Interviewer: A phenylalanine sticks out from a helix of Cas2, a CRISPR-associated endoribonuclease, and our starting nanobody is modelled right over it.

The target sequence is MKNMRCIYVVYDIQDDGLRSNLANILLFYGLHRVQYSVFNGLISMEDKYNLLREINSLSIGKEDKIHIFDLCKNCMSNAIMIGKIDEGKEHIIF

The nanobody starts as QVQLVESGGALVQPGGSLRLSCAASGFTLSIDNIRWYRQAPGKEREWVAGMKSSSGSTSYEDSVKGRFTISRDDARNTVYLQMNSLKPEDTAVYYCNVFLYENYWGQGTQVTVSS

This is the structural model for those sequences.
């Protein structure tokens, strides 16, 4: 799909409620948890803008961080993933 | 004024079915994403199902896939959650949610699954 983007969302959030809220938002947008604080998946450009709009509305704490990486298809195809994948979950590989 | 009103929550036996409704007013449902959440006693609110305004596509949390179906009736400005094969772990208060410039929530409707 030429209008789909692969993104990674990596975060460090102290408050349990806010952290859970962010995870729920990411799940709704079709991203999958690949590590405790890392989500990854395919998202349309429109959904990406809506996701960013929702994330920007969060009242994150002073020490909280949210990083979003938008990866090209070639960059993603060269990614190296080492370690065990969570059982029973599918991970998106380009 | 933006309002969301959930209804249809009930006591039902395991294996049963139930349809929840969320009536919206003060905005048109198709202009933003619509979601169902639930909150069981002593637990954090969790996302259950959603429908995207952009594509109309639906998505579901893993534990409800194949059992729950979200749908929308634009003429009635109402979103539904059809819940089949209900399990005791589905017991919760169910909320509908829309994000416009901020999150809007209904007051919730209680679903109880017990024998």

Numbering each chain sequentially, what holds the two together?

Designer: That phenylalanine is target F28, surrounded by binder N33 and R35 in CDR1, K52 in CDR2 and W47 in the framework. Binder D32, R35 and K52 form salt bridges with target R53, E54 and D47 respectively, while F99 in CDR3 lies against target R53, E54 and S57. All structures and outcomes here are computed, not measured, with each trial's predicted interface compared against that of the parent, the best design so far.

Interviewer: Is I31→S/S55→D/E102→K likely to strengthen binding?

Designer: Yes, the prediction improves, and this becomes the parent. The swaps fall in CDR1, CDR2 and CDR3, yet none of these positions holds a steady target contact before or after. Binder D32 even loses its salt bridge, and framework E44 its hydrogen bond to target S20, so the contacts don't explain the gain.

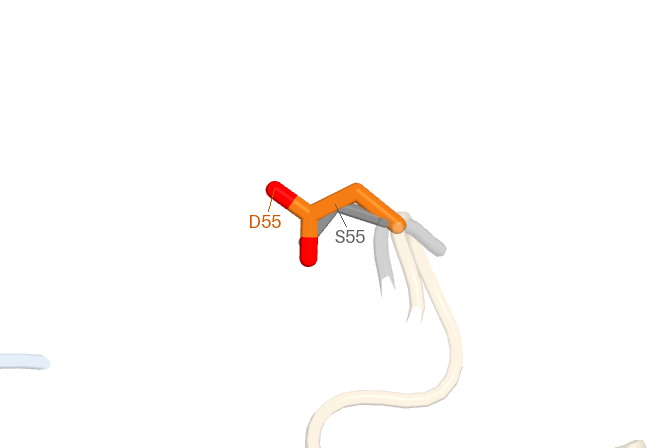
Binder S55→D, with no target residue near enough to draw; close-ups show old side chains in gray, new ones in orange and target residues in blue. Throughout, dashed lines are the polar contacts of just the one model drawn; the text goes by what most predictions agree on, which may be fewer bonds.

Interviewer: Is the T28→I/N33→S variant a tighter or looser binder than the parent?

Designer: Neither; predicted affinity is about the same, and the parent stays. Binder position 28 has no stable contact either way. The shorter S33 still rests on target F28 but lacks asparagine's hydrogen bond to target Y29, which suggests that bond is dispensable.

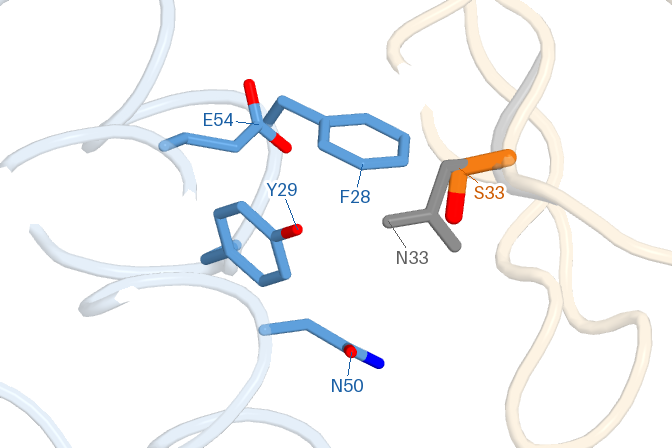
Binder N33→S with target F28, Y29, N50 and E54.

Interviewer: Judge F99→Y/Y101→F. Does binding drop?

Designer: Yes, it is predicted to drop sharply, leaving no reliable pose. These CDR3 swaps add a hydroxyl to the ring lying on target R53, E54 and S57, and remove one from a ring that only grazes R53. A snug site might have no room for the added polar group, but either swap could be responsible.

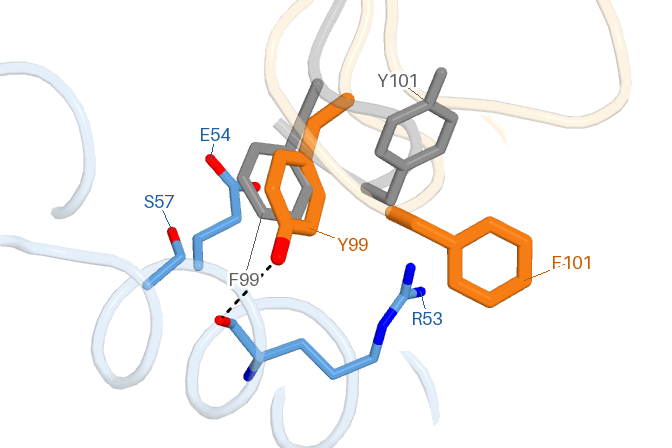
Binder F99→Y/Y101→F with target R53, E54 and S57.

Interviewer: Should I worry about G50→D/F99→R?

Designer: Yes, predicted binding is far worse, with no convincing placement. Binder G50, in CDR2, just brushes target F28, so aspartate may crowd that ring with a charge. Arginine at 99 trades a flat hydrophobic surface for a positive group near target R53.

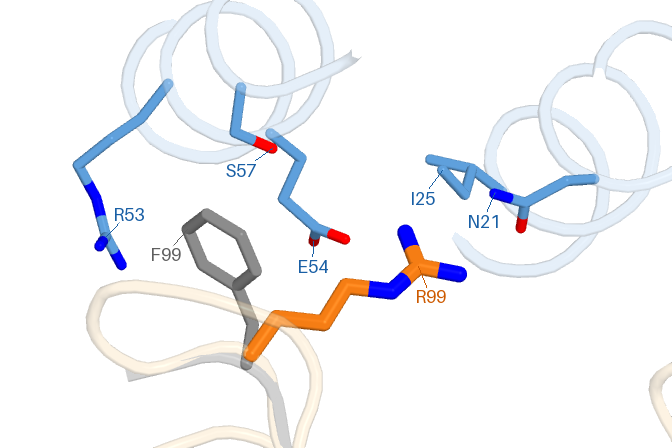
Binder F99→R, laid onto the parent's pose, with target N21, I25, R53, E54 and S57.

Interviewer: Which direction does binding move with G50→N/F99→Y?

Designer: Steeply downward in the prediction, and the pose is again uncertain. Both replacements are neutral, so added charge isn't needed for such a loss. Extra bulk beside target F28 or against the helix bearing R53 could be enough.

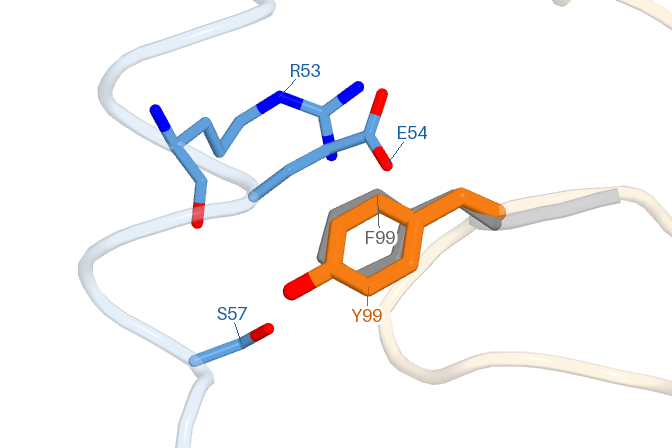
Binder F99→Y, laid onto the parent's pose, with target R53, E54 and S57.

Interviewer: Does F99→Y/L100→W make the binder stickier?

Designer: No, it is modelled as much less sticky, with no dependable pose. Binder L100 has a backbone hydrogen bond with target R53, which bulky tryptophan might disturb. Still, F99→Y recurs in three large losses with different partners, making it the stronger suspect.

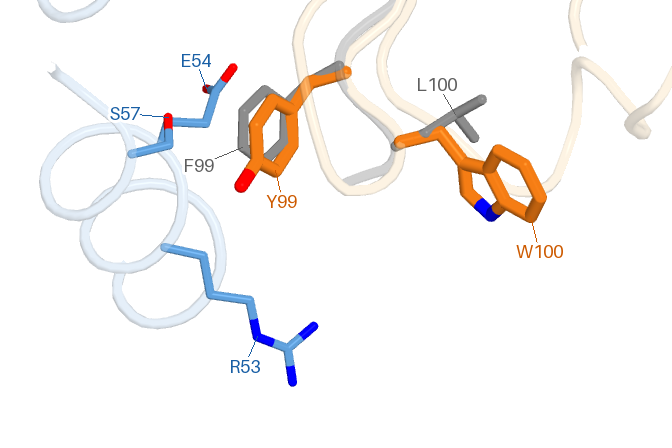
Binder F99→Y/L100→W with target R53, E54 and S57.

Interviewer: Is I34→M/D55→S likely to strengthen binding?

Designer: No, the prediction is weaker. Binder position 34, in CDR1, only skims target F28 as either residue, and position 55 has no steady contact as either. One swap makes a hydrophobic side chain more flexible and the other removes a negative charge, but the contacts offer no explanation.

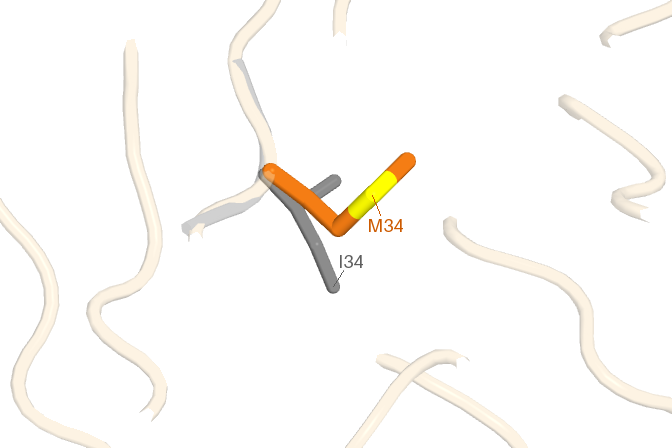
Binder I34→M, with no target residue near enough to draw.

Interviewer: Tighter or looser with K52→R/S59→R?

Designer: Far looser, as predicted, and no pose is trustworthy. The parent's K52 lies along target F28 and Y29 and pairs with D47, while its S59 hardly reaches F28. Arginine preserves the charge at 52, but two broad, positive groups in CDR2 may be more than this space accommodates.

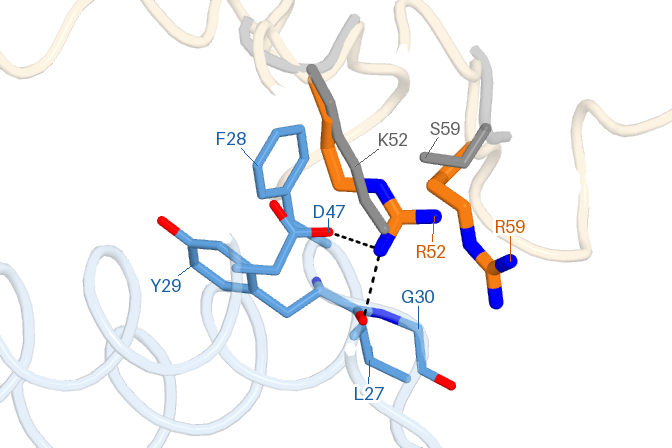
Binder K52→R/S59→R with target L27, F28, Y29, G30 and D47.

Interviewer: Judge L100→I/N103→P. Does binding drop?

Designer: No, predicted binding climbs, and this is the new parent. Binder I100 keeps the backbone hydrogen bond with target R53, and P103 lightly touches target S57, where asparagine had no lasting contact. Branched isoleucine and cyclic proline both restrict the backbone, so together they may steady CDR3.

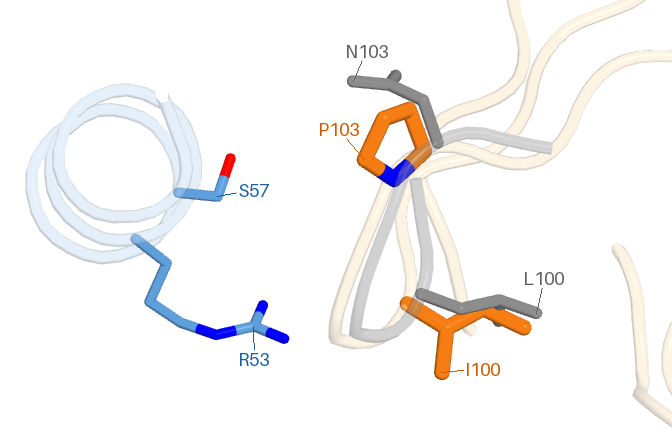
Binder L100→I/N103→P with target R53 and S57.

Interviewer: Should I worry about D32→Y/I34→M?

Designer: No, the pair is predicted to enhance binding, and both swaps carry forward. Binder position 32 has no steady contact as aspartate or tyrosine, and 34 still only skims target F28. Any benefit may come through the shape of CDR1. I34→M has now appeared in both a loss and a gain, so its own effect is unresolved.

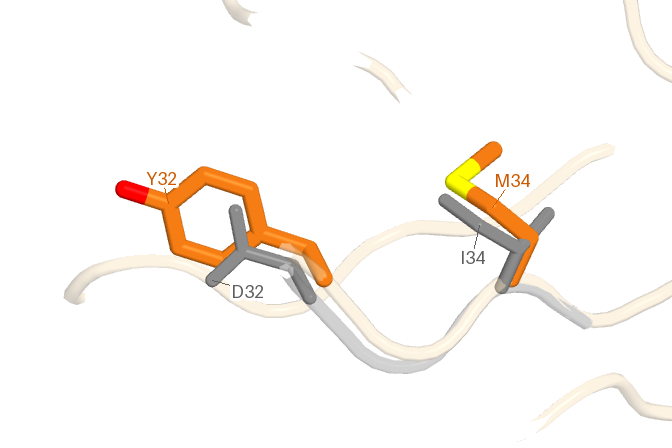
Binder D32→Y/I34→M, with no target residue near enough to draw.

Interviewer: Which way does binding move with D55→S/Y101→G?

Designer: A long way down, in the prediction. In this parent, binder D55 forms a salt bridge with target K2, which serine loses. Binder Y101 grazes target R53 and S57, whereas glycine grazes only S57. Binder I100 also loses its hydrogen bond with R53, and E44 its packing on target S20. Glycine may loosen CDR3, compounding the lost charge pair.

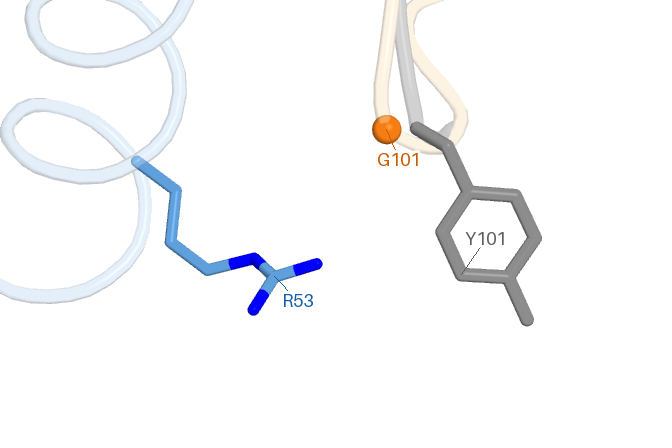
Binder Y101→G with target R53.

Interviewer: Does N33→D/G50→E make it stickier?

Designer: No, far less sticky by prediction, with no settled pose. Binder N33 packs against target F28 and hydrogen-bonds to Y29, and G50 borders the same phenylalanine. Two carboxylates would be costly to bury beside that ring, and target D47 and E54 may repel them.

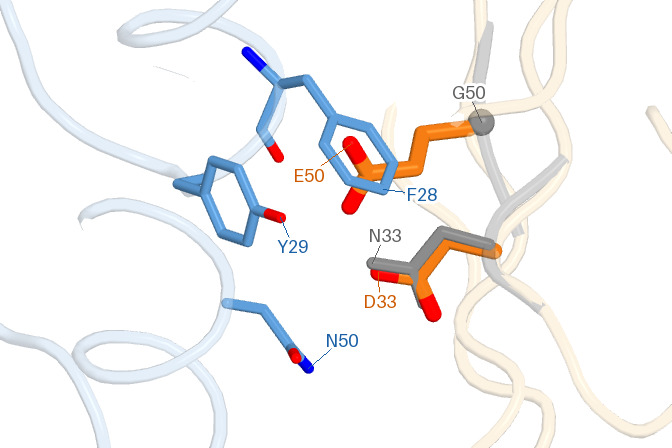
Binder N33→D/G50→E, laid onto the parent's pose, with target F28, Y29 and N50.

Interviewer: Is F99→L/P103→I likely to strengthen binding?

Designer: No, it probably weakens it greatly, as no credible pose emerges. Leucine is hydrophobic but lacks the flat face that binder F99 presents to target R53, E54 and S57. Replacing proline, at the edge of S57, may also relax the loop.

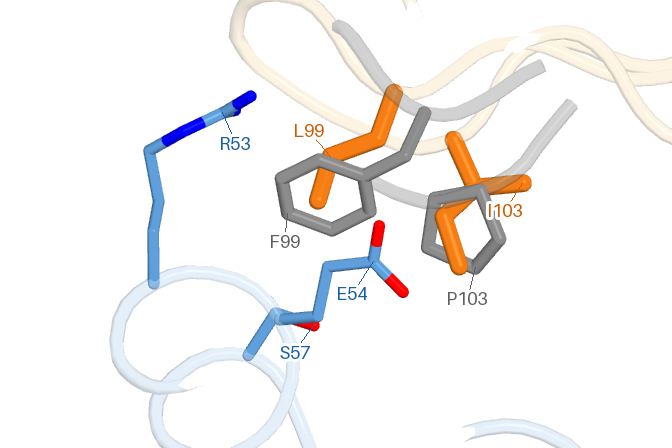
Binder F99→L/P103→I with target R53, E54 and S57.

Interviewer: Is the G50→L/F99→V variant tighter or looser?

Designer: Much looser in the model, which cannot place it reliably. Leucine adds bulk beside target F28, while valine probably covers too little of the helix bearing R53. Keeping both swaps nonpolar doesn't preserve the interface, which suggests shape matters.

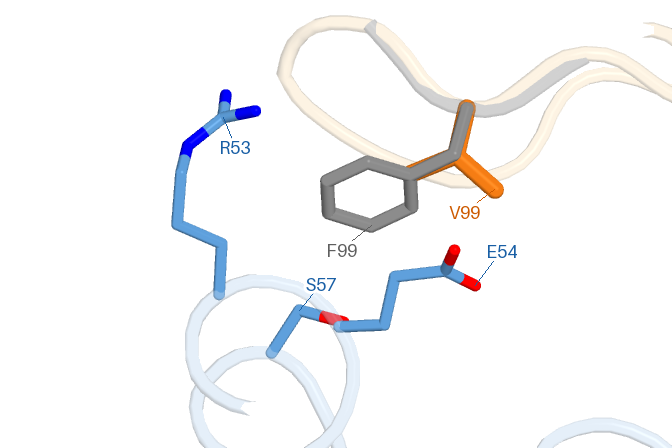
Binder F99→V, laid onto the parent's pose, with target R53, E54 and S57.

Interviewer: Judge N33→L/F99→Y/I100→R. Does binding drop?

Designer: Yes, the predicted drop is large, and the pose is unresolved. Leucine cannot make binder N33's hydrogen bond to target Y29, and arginine at 100 brings a positive charge near target R53. With the suspect F99→Y present too, neither can be judged separately.

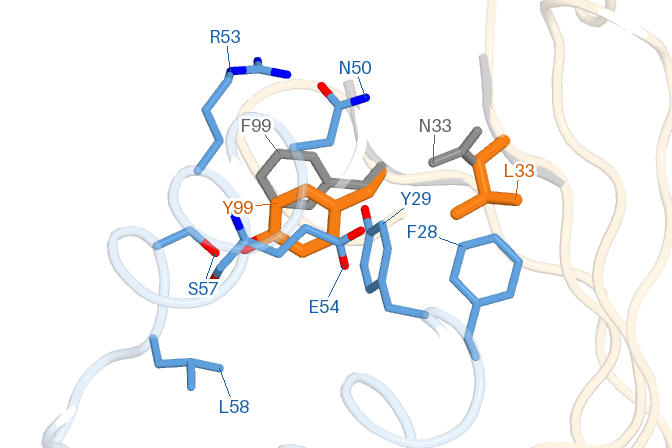
Binder N33→L and F99→Y, laid onto the parent's pose, with target F28, Y29, N50, R53, E54, S57 and L58.

Interviewer: Should I worry about R35→M/K52→M?

Designer: Yes, predicted binding worsens greatly, and the nanobody shifts to a different pose. In the parent, both residues pack on target F28 while pairing with an acid, R35 with E54 and K52 with D47. Now binder M35 sits on target Y49 and L52, and M52 on target K48 and Y49. Methionine keeps a long, greasy chain without the charge, suggesting the salt bridges help set the orientation.

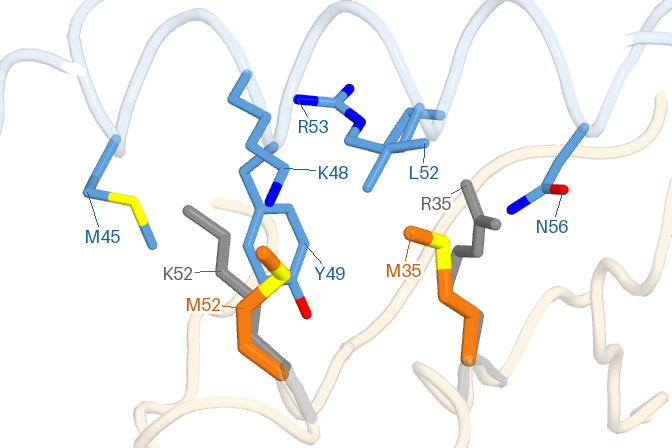
Binder R35→M/K52→M, with the parent laid onto the new pose, beside target M45, K48, Y49, L52, R53 and N56.

Interviewer: Which direction does binding take with M51→V/K52→E?

Designer: Sharply downward in the prediction, without a clear pose. Binder M51, in CDR2, makes only glancing contact with target F28. The likelier cause is glutamate at 52, which would face target D47 with repulsion in place of a salt bridge.

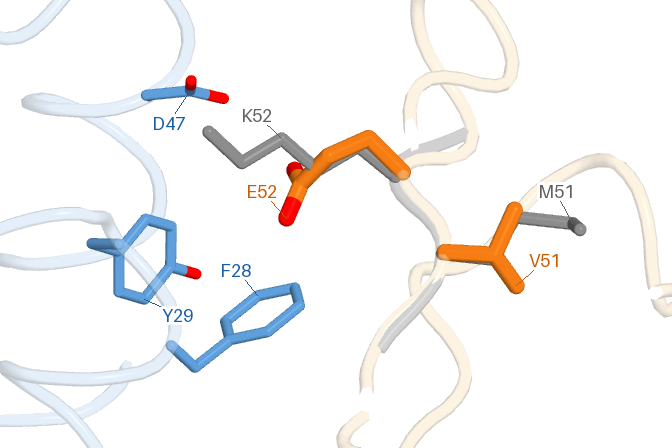
Binder M51→V/K52→E, laid onto the parent's pose, with target F28, Y29 and D47.

Interviewer: Does G50→Q/S59→R make it stickier?

Designer: No, it is computed to be much less sticky, and its placement is doubtful. Both small binder residues sit at the fringe of target F28, where long polar replacements may keep the surfaces apart. Each position has changed only in large losses, though never alone.

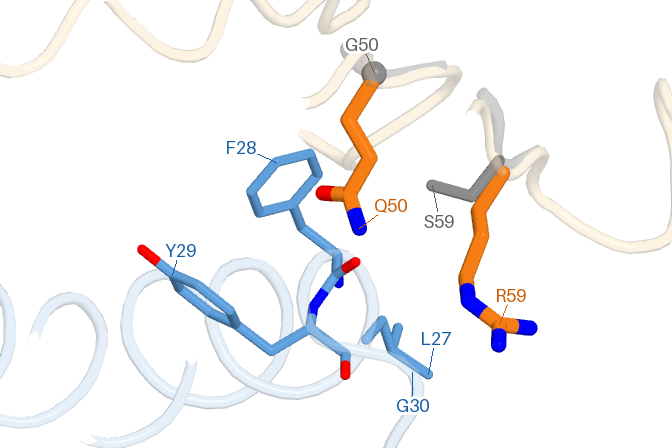
Binder G50→Q/S59→R, laid onto the parent's pose, with target L27, F28, Y29 and G30.

Interviewer: Is K52→Y/F99→D likely to strengthen binding?

Designer: No, it probably weakens it severely, with no believable pose. Tyrosine at 52 might pack on target F28 but cannot form a salt bridge with D47. Aspartate at 99 gives up the aromatic packing and puts an acid near target E54.

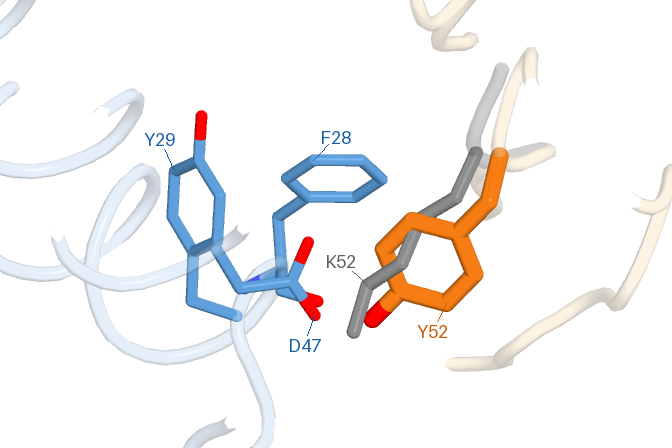
Binder K52→Y, laid onto the parent's pose, with target F28, Y29 and D47.

Interviewer: Which design comes out best overall?

Designer: The one carrying I31→S/D32→Y/I34→M/S55→D/L100→I/E102→K/N103→P. It is predicted to bind far better than the start, although its modelled interface is only moderately confident.

Its sequence is QVQLVESGGALVQPGGSLRLSCAASGFTLSSYNMRWYRQAPGKEREWVAGMKSSDGSTSYEDSVKGRFTISRDDARNTVYLQMNSLKPEDTAVYYCNVFIYKPYWGQGTQVTVSS

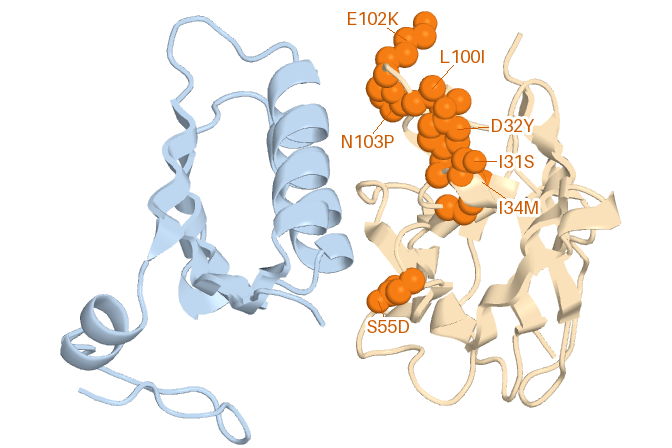
The final complex, with the target pale blue, the binder pale orange and side chains that differ from the start as orange spheres.

Interviewer: So what does this target want from a binder?

Designer: The predictions favor enclosing target F28 with binder N33, R35, W47 and K52. Positions 35 and 52 suit long, positive side chains that pack on the ring and reach target E54 and D47, with lysine preferred at 52. Position 33 appears to tolerate serine. They also favor phenylalanine at 99 against target R53, E54 and S57, and a backbone hydrogen bond from 100 to R53. The framework contributes through Y37, R45 and W47 at target N24, a set of contacts no swap tests directly.

Around that core, the predictions favor small residues at binder 50 and 59, an acid at 55 within reach of target K2, and perhaps a restrained CDR3. They disfavor crowding target F28, removing or reversing the binder's charges at 35 and 52, and replacing F99, even with tyrosine. Since the swaps all come in groups, these preferences are inferences, but every predicted gain leaves the core side chains intact and changes their surroundings.